# An antibody Fv against the putative neurotoxin LTDF 15-01

The target, putative neurotoxin LTDF 15-01 from Dolomedes fimbriatus: MLQTLYISLFFGCTFLLLDTNAYTYIQPLNTESGFCEGPGFKVAVGEEGYSTDESCEKILCHHGSREVFGCGKVIPPSDPQCHMVRESGHHPDCCLQVRCT

The starting Fv, numbered sequentially along each chain: VH: QVQLQQSGAELVKPGASVKISCKASGVTSTKDAVNWVKQRPGKGLEWIGQIYPNYGVINYNGKFKGKATLTADKSSSTAYMQLSSLSSEDSAVYFCARLLFSKRGPGFEYWGQGTSVTVSS VL: DIQMTQTTSSLSASLGDRVTISCRASQDIYKLLNWYQQKPDGTVKLLIYYTSNLQSGVPSRFSGSGSGTDYSLTISNLEQEDIATYFCQQLASYPFTFGGGTKLEIK

A model of the two together, with the target as the first chain:
């Protein structure tokens, strides 16, 4: 597994920028109900939405399928001043990040 | 109606880079993806990747990762594709095409006219 | 990757004929199949999306059908303007892949 981490440094706060290892996929679905619907999501055809579970995914619902945008993987830090956090909100803000003090 | 105008033909040397533009006019939705397609004679059509400018999301065909870089400028309704480290295998016609949301299913509904890239020594 | 196969690379027919172009996927694509027309000048347009939905402005003599792995484009009452190369494309899985194309010529 190849994972690339970019670190952007700001005074008082450090973020890991997720890179090319963020996942995307397309899933064929029955949308006759007018929705892309399944465990942890319900999005109207022609609209964007987000997962309601902890997966932190953006969903674009097409008639007949959905496109899903998810988070990259983050390696747990070895530096004791760094820890893993999730911001509130929607993809990509809810993706797991490393923050160092 | 949406129209896609691509930048003009490029004649470039091996190892150089080129940046192709795709400007949309008549756009009625910001939710669309801009897709890029390569056509070499005898090799058919290859999907390079897509960019969703409104959502800041880019999907690459793994075959073109490291070769192609997709960007967009929402204020000018222009998408870009940069091709790097050009070789003779990169000589082709390159199209941009828009994938629109549709209640009837996805499709590359509008295509640019194509941009010819010729890599020669 | 899903392979899309158009076994007929070239097809010759007469004006007024009915022509069927086939496209096969290496796995189920759940009707997420489009057809494109490329004219001799290189311009490309969408004809059919989601197997059978006719794109706006496309003549009704074009139609699409299929399911699972097997799909077809039918052109009835061929006209001179139908000289083109026809490509199928699947949108069920990344990367989106195209068939090799079928070049249509009028006798």
């Amino acid at each position: 597994m190849l994972q690339t981490l970019y670190i952007s440094l700001f005074f008082g706060c450090t973020f890991l920028l997720l890179d090319t290892n963020a996942y995307t996929y397309i899933q064929p679905l029955n949308t006759e109900s007018g929705f892309c619907e399944g465990p942890g999501f319900k999005v109207a055809v022609g609209e964007e939405g987000y997962s309601t579970d902890e997966s932190c995914e953006k969903i674009l619902c097409h008639h007949g399928s959905r496109e899903v945008f998810g988070c990259g993987k983050v390696i747990p830090p070895s530096d004791p001043q760094c820890h893993m956090v999730r911001e509130s909100g929607h993809h990509p803000d809810c993706c797991l990040q490393v923050r160092c003090t | 109606q949406v129209q896609l105008q691509q930048s003009g033909a490029e004649l470039v040397k091996p190892g150089a880079s080129v940046k192709i533009s795709c400007k949309a006019s008549g756009v009625t939705s910001t939710k669309d993806a801009v897709n890029w397609v390569k056509q070499r004679p005898g090799k058919g059509l290859e999907w390079i990747g897509q960019i969703y400018p409104n959502y800041g999301v880019i999907n690459y065909n793994g075959k073109f990762k490291g070769k192609a870089t997709l960007t967009a400028d929402k204020s000018s309704s222009t998408a870009y594709m940069q091709l790097s480290s050009l070789s003779s295998e990169d000589s082709a016609v390159y199209f941009c095409a828009r994938l629109l949301f549709s209640k009837r299913g996805p499709g590359f509904e509008y295509w640019g006219q194509g941009t010819s890239v010729t890599v020669s020594s | 990757d899903i392979q899309m196969t158009q076994t007929t690379s070239s097809l010759s027919a007469s004006l007024g004929d009915r022509v069927t172009i086939s496209c096969r996927a290496s796995q189920d694509i759940y009707k997420l199949l489009n057809w494109y027309q490329q004219k001799p000048d290189g311009t490309v347009k969408l004809l059919i999306y989601y197997t059978s939905n006719l794109q706006s402005g496309v003549p009704s003599r074009f139609s699409g059908s299929g399911s699972g792995t097997d799909y077809s484009l039918t052109i009835s009452n061929l006209e001179q303007e139908d000289i083109a190369t026809y490509f199928c494309q699947q949108l069920a899985s990344y990367p989106f892949t195209f068939g090799g194309g079928t070049k249509l010529e009028i006798k």

All structures and binding effects here are computed estimates that await experimental confirmation.

## The heavy loops and light CDR-L3

The first step combines heavy K31V, Y55W and P106L with light L91F. Heavy Tyr55 hydrogen-bonds to target Glu48 and lies against Lys58 and Leu60, while heavy Pro106 rests on target His62. Light Leu91 grazes target Ile26, and heavy Lys31 has no lasting contact. Applied to this binder, the set is predicted to be strongly detrimental to binding. No reliable pose emerges. Tryptophan lacks the tyrosine hydroxyl and needs more room, but any of the four mutations could be responsible.

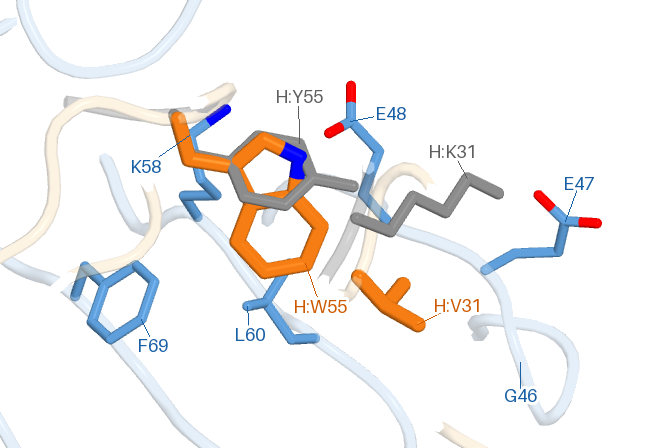
Heavy Y55W and K31V on the reference pose near target Glu48, Lys58 and Leu60, with old side chains gray, new ones orange and target residues blue. Here and below, any dashes link polar atoms that lie close in one sampled model; the description keeps to bonds found in a majority of the models.

The second step pairs heavy L100S, at a residue with no stable target contact, with light A92L, where alanine brushes target Ile26 and Pro28. Predicted binding under this pair is severely impaired. The model cannot place the variant with confidence, and such sparse original contacts do not explain why.

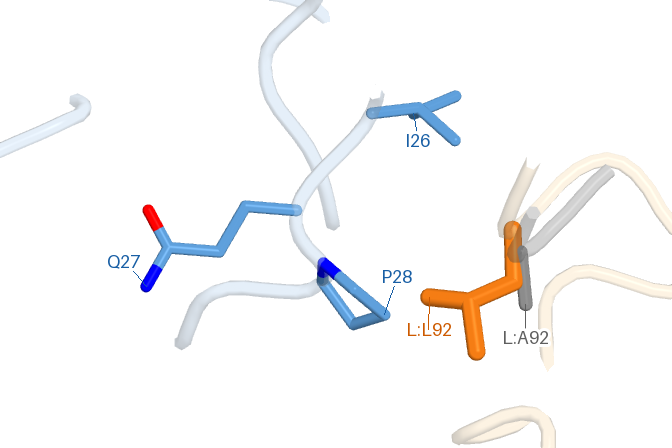
Light A92L on the reference pose, beside target Ile26, Gln27 and Pro28.

Next come heavy Y52F and L99G with light Y30V and Y94F. Heavy Tyr52 packs against target Leu60, Glu67 and Phe69, and light Tyr94 against target Thr24, Tyr25 and Ile26. Both hydrogen-bond to Glu67, which heavy Leu99 just reaches. Light Tyr30 covers target Pro28. Judged against the reference, the set confers greatly diminished predicted binding, with no dependable pose. Removing two hydroxyls from one carboxylate may be costly, as may losing the ring over Pro28.

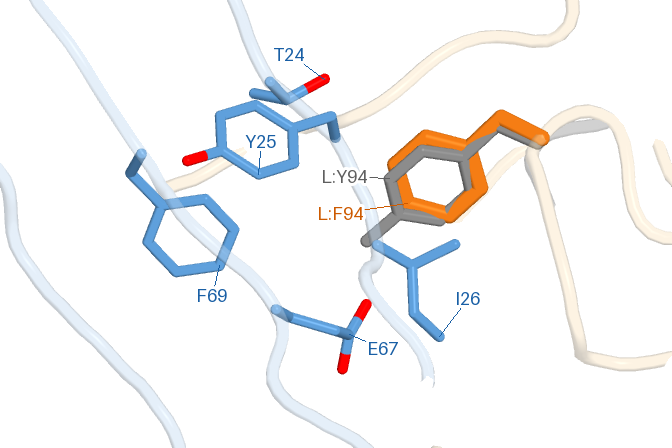
Light Y94F on the reference pose, with target Thr24, Tyr25, Ile26 and Glu67.

Heavy N59A and K103Y replace an asparagine that hydrogen-bonds to target Thr24 and a lysine that leans on target Val45. Together they are predicted to be very harmful to binding, and the complex is left uncertain. Alanine cannot keep the side-chain hydrogen bond, and a rigid ring may fit Val45 less readily than a flexible lysine.

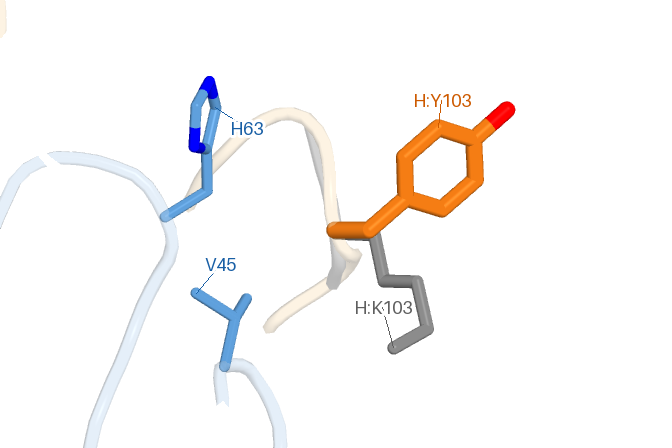
Heavy K103Y on the reference pose, near target Val45 and His63.

## CDR-H3 and the surface around target His62

The fifth step introduces heavy L99P and F101I with light Y30H and L91F. Heavy Phe101 lies across target Gly46, Leu60 and His62, and light Tyr30 on target Pro28; the two leucines make only glancing contacts. Modelled binding is sharply impaired, and no trustworthy pose remains. Proline restricts the backbone and isoleucine branches close to it, so a distorted CDR-H3 is one possible cause.

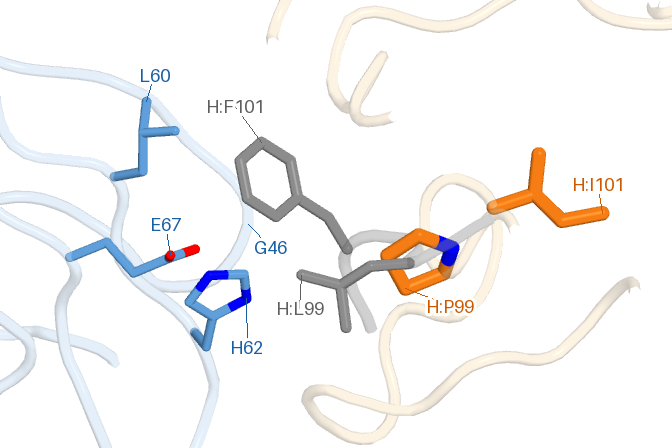
Heavy F101I and L99P on the reference pose, with target Gly46, Leu60, His62 and Glu67.

Heavy F101L alters the same ring over target Gly46, Leu60 and His62, accompanied by heavy S29F at a position with no steady contact. Against the reference, the pair confers essentially no change in predicted binding and is not retained. The pose is different, however: heavy Leu101 meets target Tyr25 and Gln27, while heavy Phe29 remains unengaged. The result therefore says little about leucine at the original site.

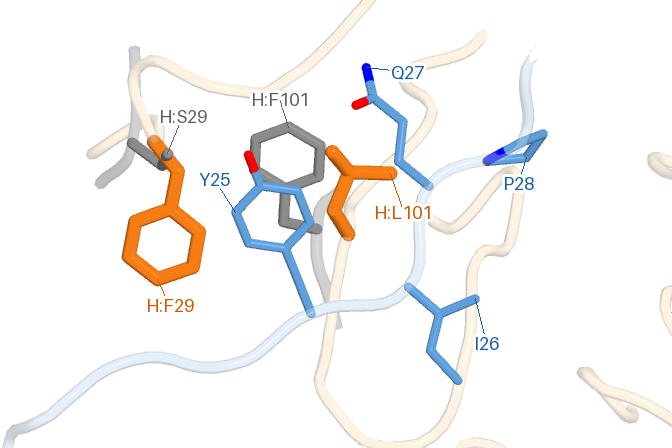
Heavy F101L and S29F, with the old binder laid onto the new pose, near target Tyr25 and Gln27.

The seventh step joins heavy K31R, at a lysine without a lasting partner, to heavy Y52F, at the tyrosine bonded to target Glu67. These mutations are predicted to be highly detrimental, leaving no credible pose. Arginine preserves the charge and phenylalanine the ring, so the missing hydroxyl is the likelier cause, although it is not tested alone.

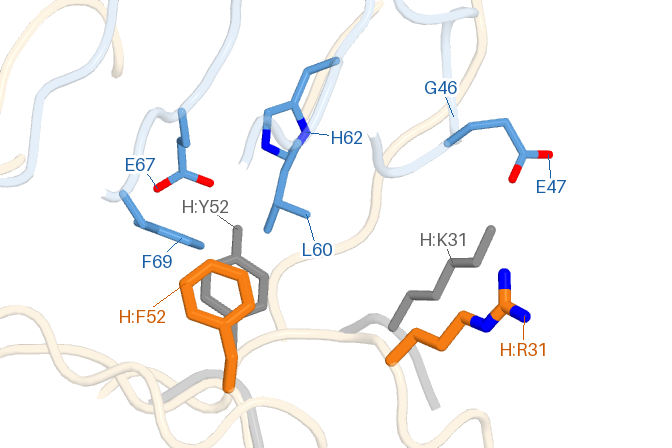
Heavy Y52F and K31R on the reference pose, with target Glu47, Leu60, Glu67 and Phe69.

Heavy F101L returns with heavy P106M. Both original residues touch target His62, and the phenylalanine also reaches Gly46 and Leu60. Predicted binding under this pair is greatly improved, and the variant becomes the reference. Heavy Leu101 keeps all three contacts and adds target Glu47, while heavy Met106 extends from target His62 to Ile26 and Glu67. Flexible nonpolar side chains probably follow this surface more closely than the two rings do, though their separate contributions are unknown.

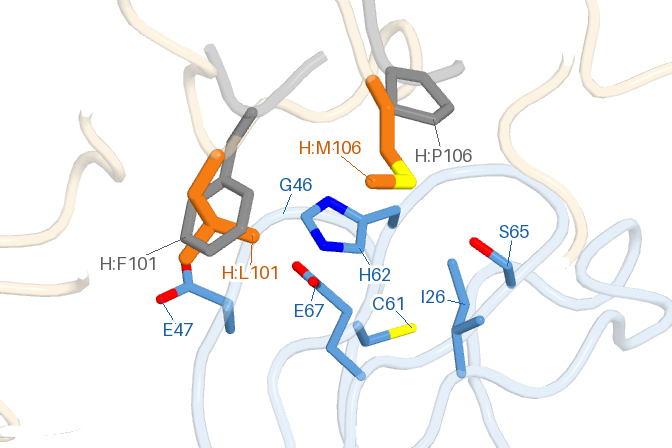
Heavy F101L and P106M among target Ile26, Gly46, Glu47, His62 and Glu67.

The ninth step makes heavy T28I, N54G, L99R and R104E. Heavy Thr28 and Asn54 have no stable contacts, while heavy Leu99 and Arg104 skim target Glu67 and His63, respectively. The set confers about the same predicted binding as the reference, which stays in place. Heavy Arg99 forms a salt bridge with target Glu67, and heavy Glu104 packs against target Val45 and Gly46 and hydrogen-bonds to His63.

The pose also shifts. Heavy Tyr55 loses target Glu48, heavy Tyr52 trades target Leu60 for Thr24, and heavy Lys31 approaches the like charge of target Lys58. These costs plausibly cancel the new bonds.

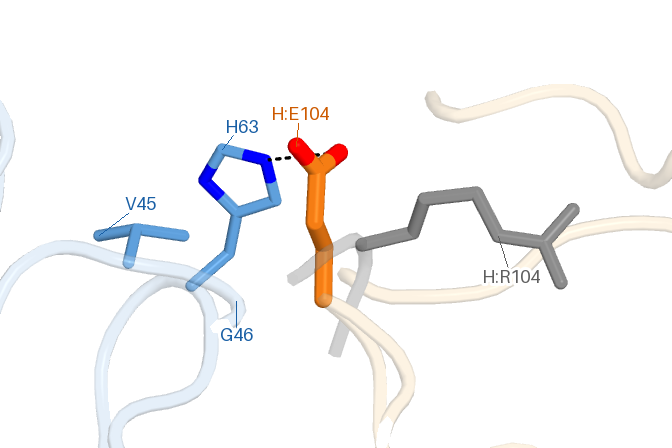
Heavy R104E, with the old binder laid onto the new pose, beside target Val45, Gly46 and His63.

## The light-chain contacts and the rim of the site

Heavy K103W and light Y50L replace the lysine on target Val45 and the tyrosine over target His63 and Gly64. Applied to the reference, they are predicted to be very damaging to binding. No convincing pose is found. Tryptophan may be too bulky here, and leucine lacks the flat face that suits an exposed glycine backbone.

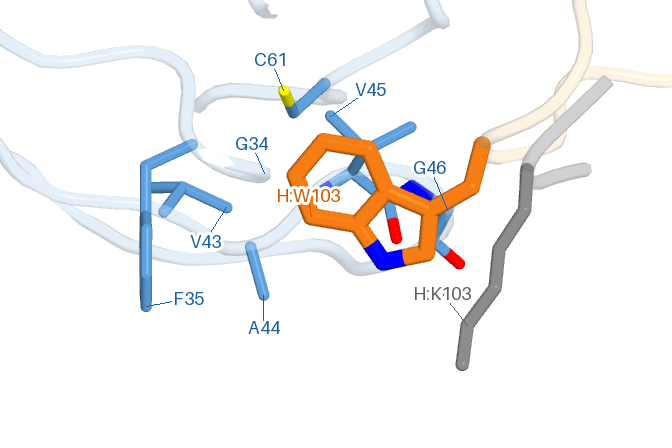
Heavy K103W on the reference pose, near target Phe35, Val45 and Gly46.

The eleventh step combines heavy L99R with light Y50T, A92D and Y94L. Light Tyr50 covers target His63 and Gly64, and light Tyr94 spans target Thr24 to Ile26 and bonds to Glu67. Heavy Leu99 and light Ala92 touch the target only lightly. Computed binding is severely impaired, with no reliable pose. Since Arg99 is tolerated in the ninth step, suspicion falls on the two lost rings and the new charge beside nonpolar target Ile26 and Pro28.

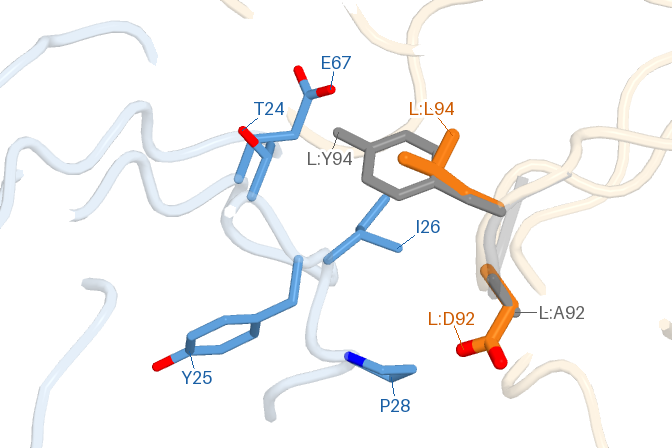
Light Y94L and A92D on the reference pose, with target Thr24, Ile26, Pro28 and Glu67.

Heavy Y55F, L100F and K103D then accompany light Y30F. Heavy Tyr55 bonds to target Glu48 and packs against Lys58, Leu60 and Phe69; heavy Leu100 grazes target His62. Heavy Lys103 and light Tyr30 rest on target Val45 and Pro28, respectively. The set confers far weaker predicted binding than the reference, and its placement is unresolved. Short, charged aspartate is probably a poor partner for valine, and the two lost hydroxyls may add to the cost.

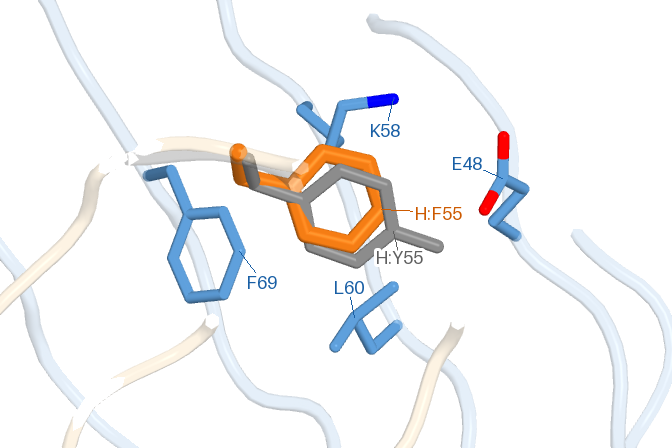
Heavy Y55F on the reference pose, against target Glu48, Lys58, Leu60 and Phe69.

The thirteenth step makes heavy L100S, R104K and G107A with light A92L. Heavy Leu100 and Arg104 brush target His62 and His63, light Ala92 brushes target Ile26 and Pro28, and heavy Gly107 has no steady contact. The combination is predicted to be beneficial for binding and becomes the reference.

Light Leu92 now packs against target Pro28, a reasonable nonpolar match, while the three heavy residues gain no contacts. Light Leu32 loses target Gly64, and light Tyr94 loses target Tyr25 and its bond to Glu67, so that bond appears dispensable here. Because L100S and A92L together fare badly in the second step, their effect seems to depend on the surrounding CDR-H3 sequence; the contacts alone do not explain the reversal.

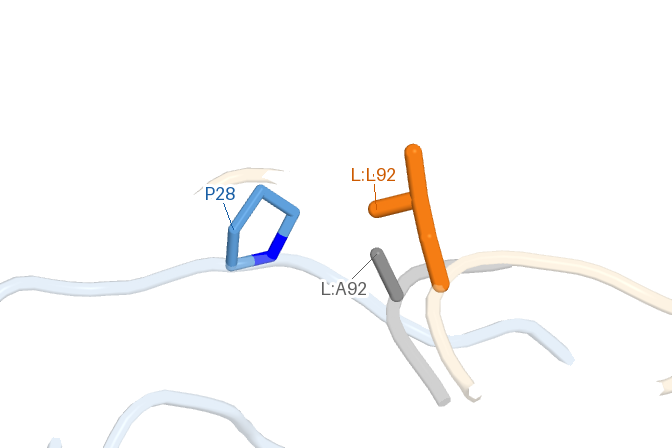
Light A92L beside target Pro28.

## The heavy chain along the target strands

Heavy K31F, Y55E, L101F and K103P follow. In this reference, heavy Lys31 forms a salt bridge with target Glu48, to which heavy Tyr55 also bonds. Heavy Leu101 contacts target Gly46, Glu47, Leu60 and His62, and heavy Lys103 contacts target Val45. Predicted binding under these mutations is heavily impaired, and no pose is secure. One likely factor is that Glu48 loses both partners and faces a new negative charge.

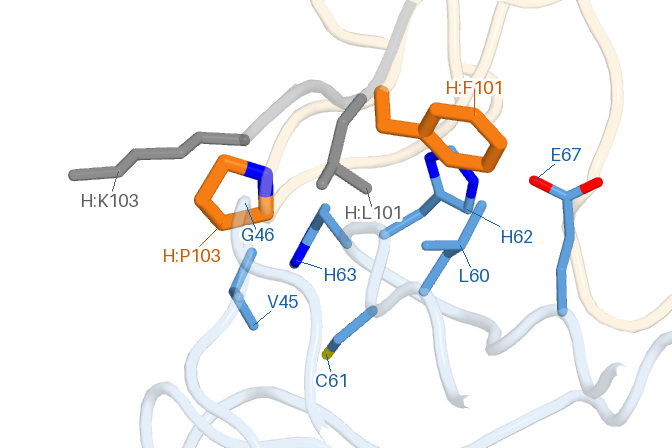
Heavy L101F and K103P on the reference pose, with target Val45, Gly46, Leu60 and His62.

The fifteenth step makes heavy V57D, L101Y, K103S and M106V. Heavy Val57 and Lys103 touch target Phe69 and Val45, respectively, while heavy Leu101 and Met106 share target His62. Judged against the reference, the set confers much poorer predicted binding, without a well-defined pose. Aspartate puts a charge beside a nonpolar ring, tyrosine adds bulk, and serine and valine shorten the reach; any of these could spoil the packing.

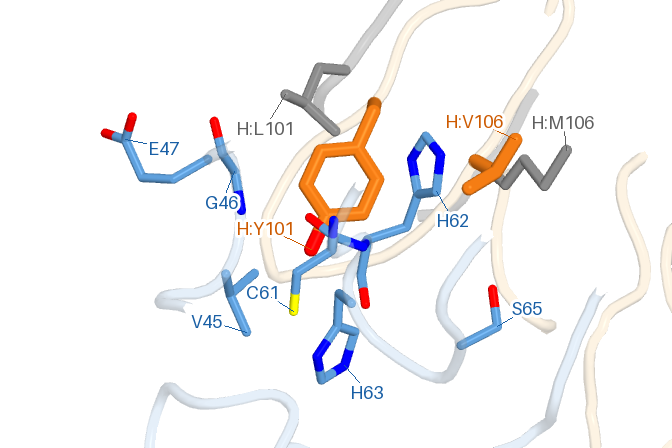
Heavy L101Y and M106V on the reference pose, near target Gly46, Glu47, His62 and Ser65.

Heavy Y52F is now paired with light L91M. The tyrosine still bonds to target Glu67 and packs against Leu60 and Phe69, whereas the leucine only skims target Ile26. The pair is predicted to be strongly detrimental, and the model settles on no pose. All three variants carrying Y52F share this outcome despite different companions, which suggests that the hydroxyl matters.

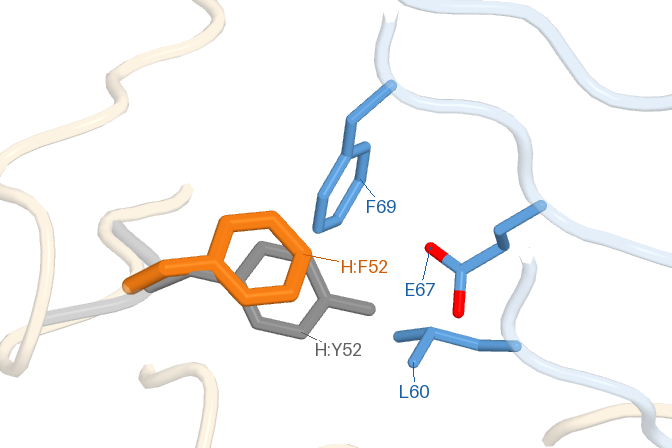
Heavy Y52F on the reference pose, with target Leu60, Glu67 and Phe69.

Heavy S102Q and K104V change a serine that lightly contacts target Val45, Gly46, His62 and His63, and a lysine that grazes His63. Modelled binding is greatly impaired. The Fv adopts a different pose, in which heavy Val104 packs against target His63 and heavy Gln102 has no lasting contact. The serine may occupy a space too tight for glutamine, although the valine could also drive the change.

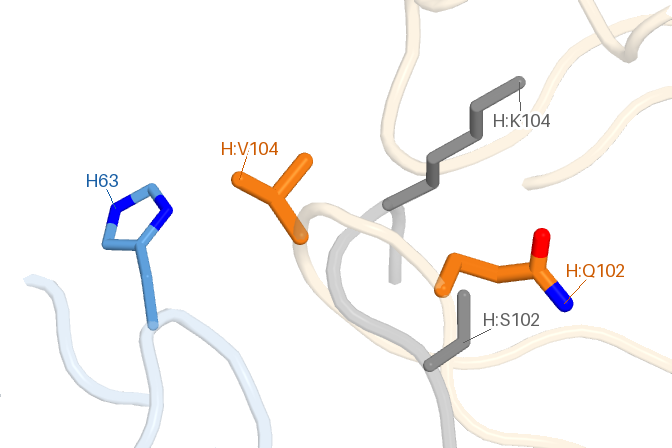
Heavy S102Q and K104V, with the old binder laid onto the new pose, near target His63.

## What the target asks of a binder

The best design is the reference from the thirteenth step, carrying heavy L100S, F101L, R104K, P106M and G107A with light A92L. It has a confidently modelled interface and is predicted to bind far better than the start.

Its sequence: VH: QVQLQQSGAELVKPGASVKISCKASGVTSTKDAVNWVKQRPGKGLEWIGQIYPNYGVINYNGKFKGKATLTADKSSSTAYMQLSSLSSEDSAVYFCARLSLSKKGMAFEYWGQGTSVTVSS VL: DIQMTQTTSSLSASLGDRVTISCRASQDIYKLLNWYQQKPDGTVKLLIYYTSNLQSGVPSRFSGSGSGTDYSLTISNLEQEDIATYFCQQLLSYPFTFGGGTKLEIK

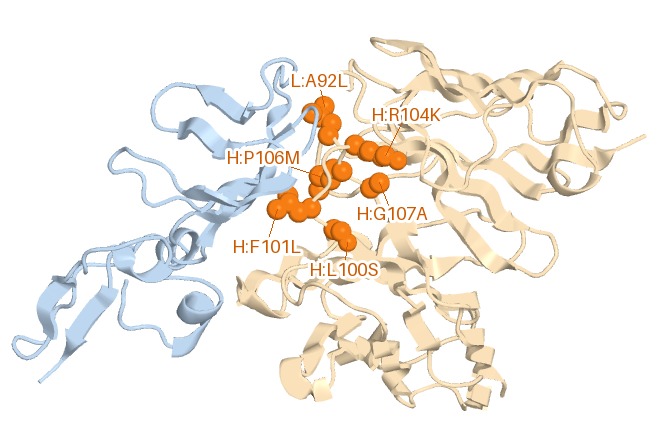
The whole final complex, with the target pale blue, the binder pale orange and side chains that differ from the start as orange spheres.

The predictions favor flexible nonpolar side chains around target His62, with leucine at heavy 101 and methionine at heavy 106. On the neighboring strands they favor hydrogen-bond donors for the glutamates: heavy Tyr52 for target Glu67, and heavy Tyr55 and Lys31 for target Glu48. Heavy Val57 supplies nonpolar contact with target Phe69, heavy Asn59 a hydrogen bond to target Thr24, and heavy Lys103 a long side chain against target Val45.

In the light chain, the favored design offers rings and leucines. Tyr30, Leu32 and Leu92 meet target Pro28, Tyr94 and Phe96 meet target Ile26, and Tyr50 covers target His63 and Gly64.

The predictions disfavor stripping the hydroxyl from heavy Tyr52, replacing heavy Lys103 or the other contacting tyrosines, enlarging heavy Ser102, and placing acids beside target Glu48 or the nonpolar patches. Every step changes several residues at once, so these preferences are inferences about combinations, and a mutation may behave differently in another background.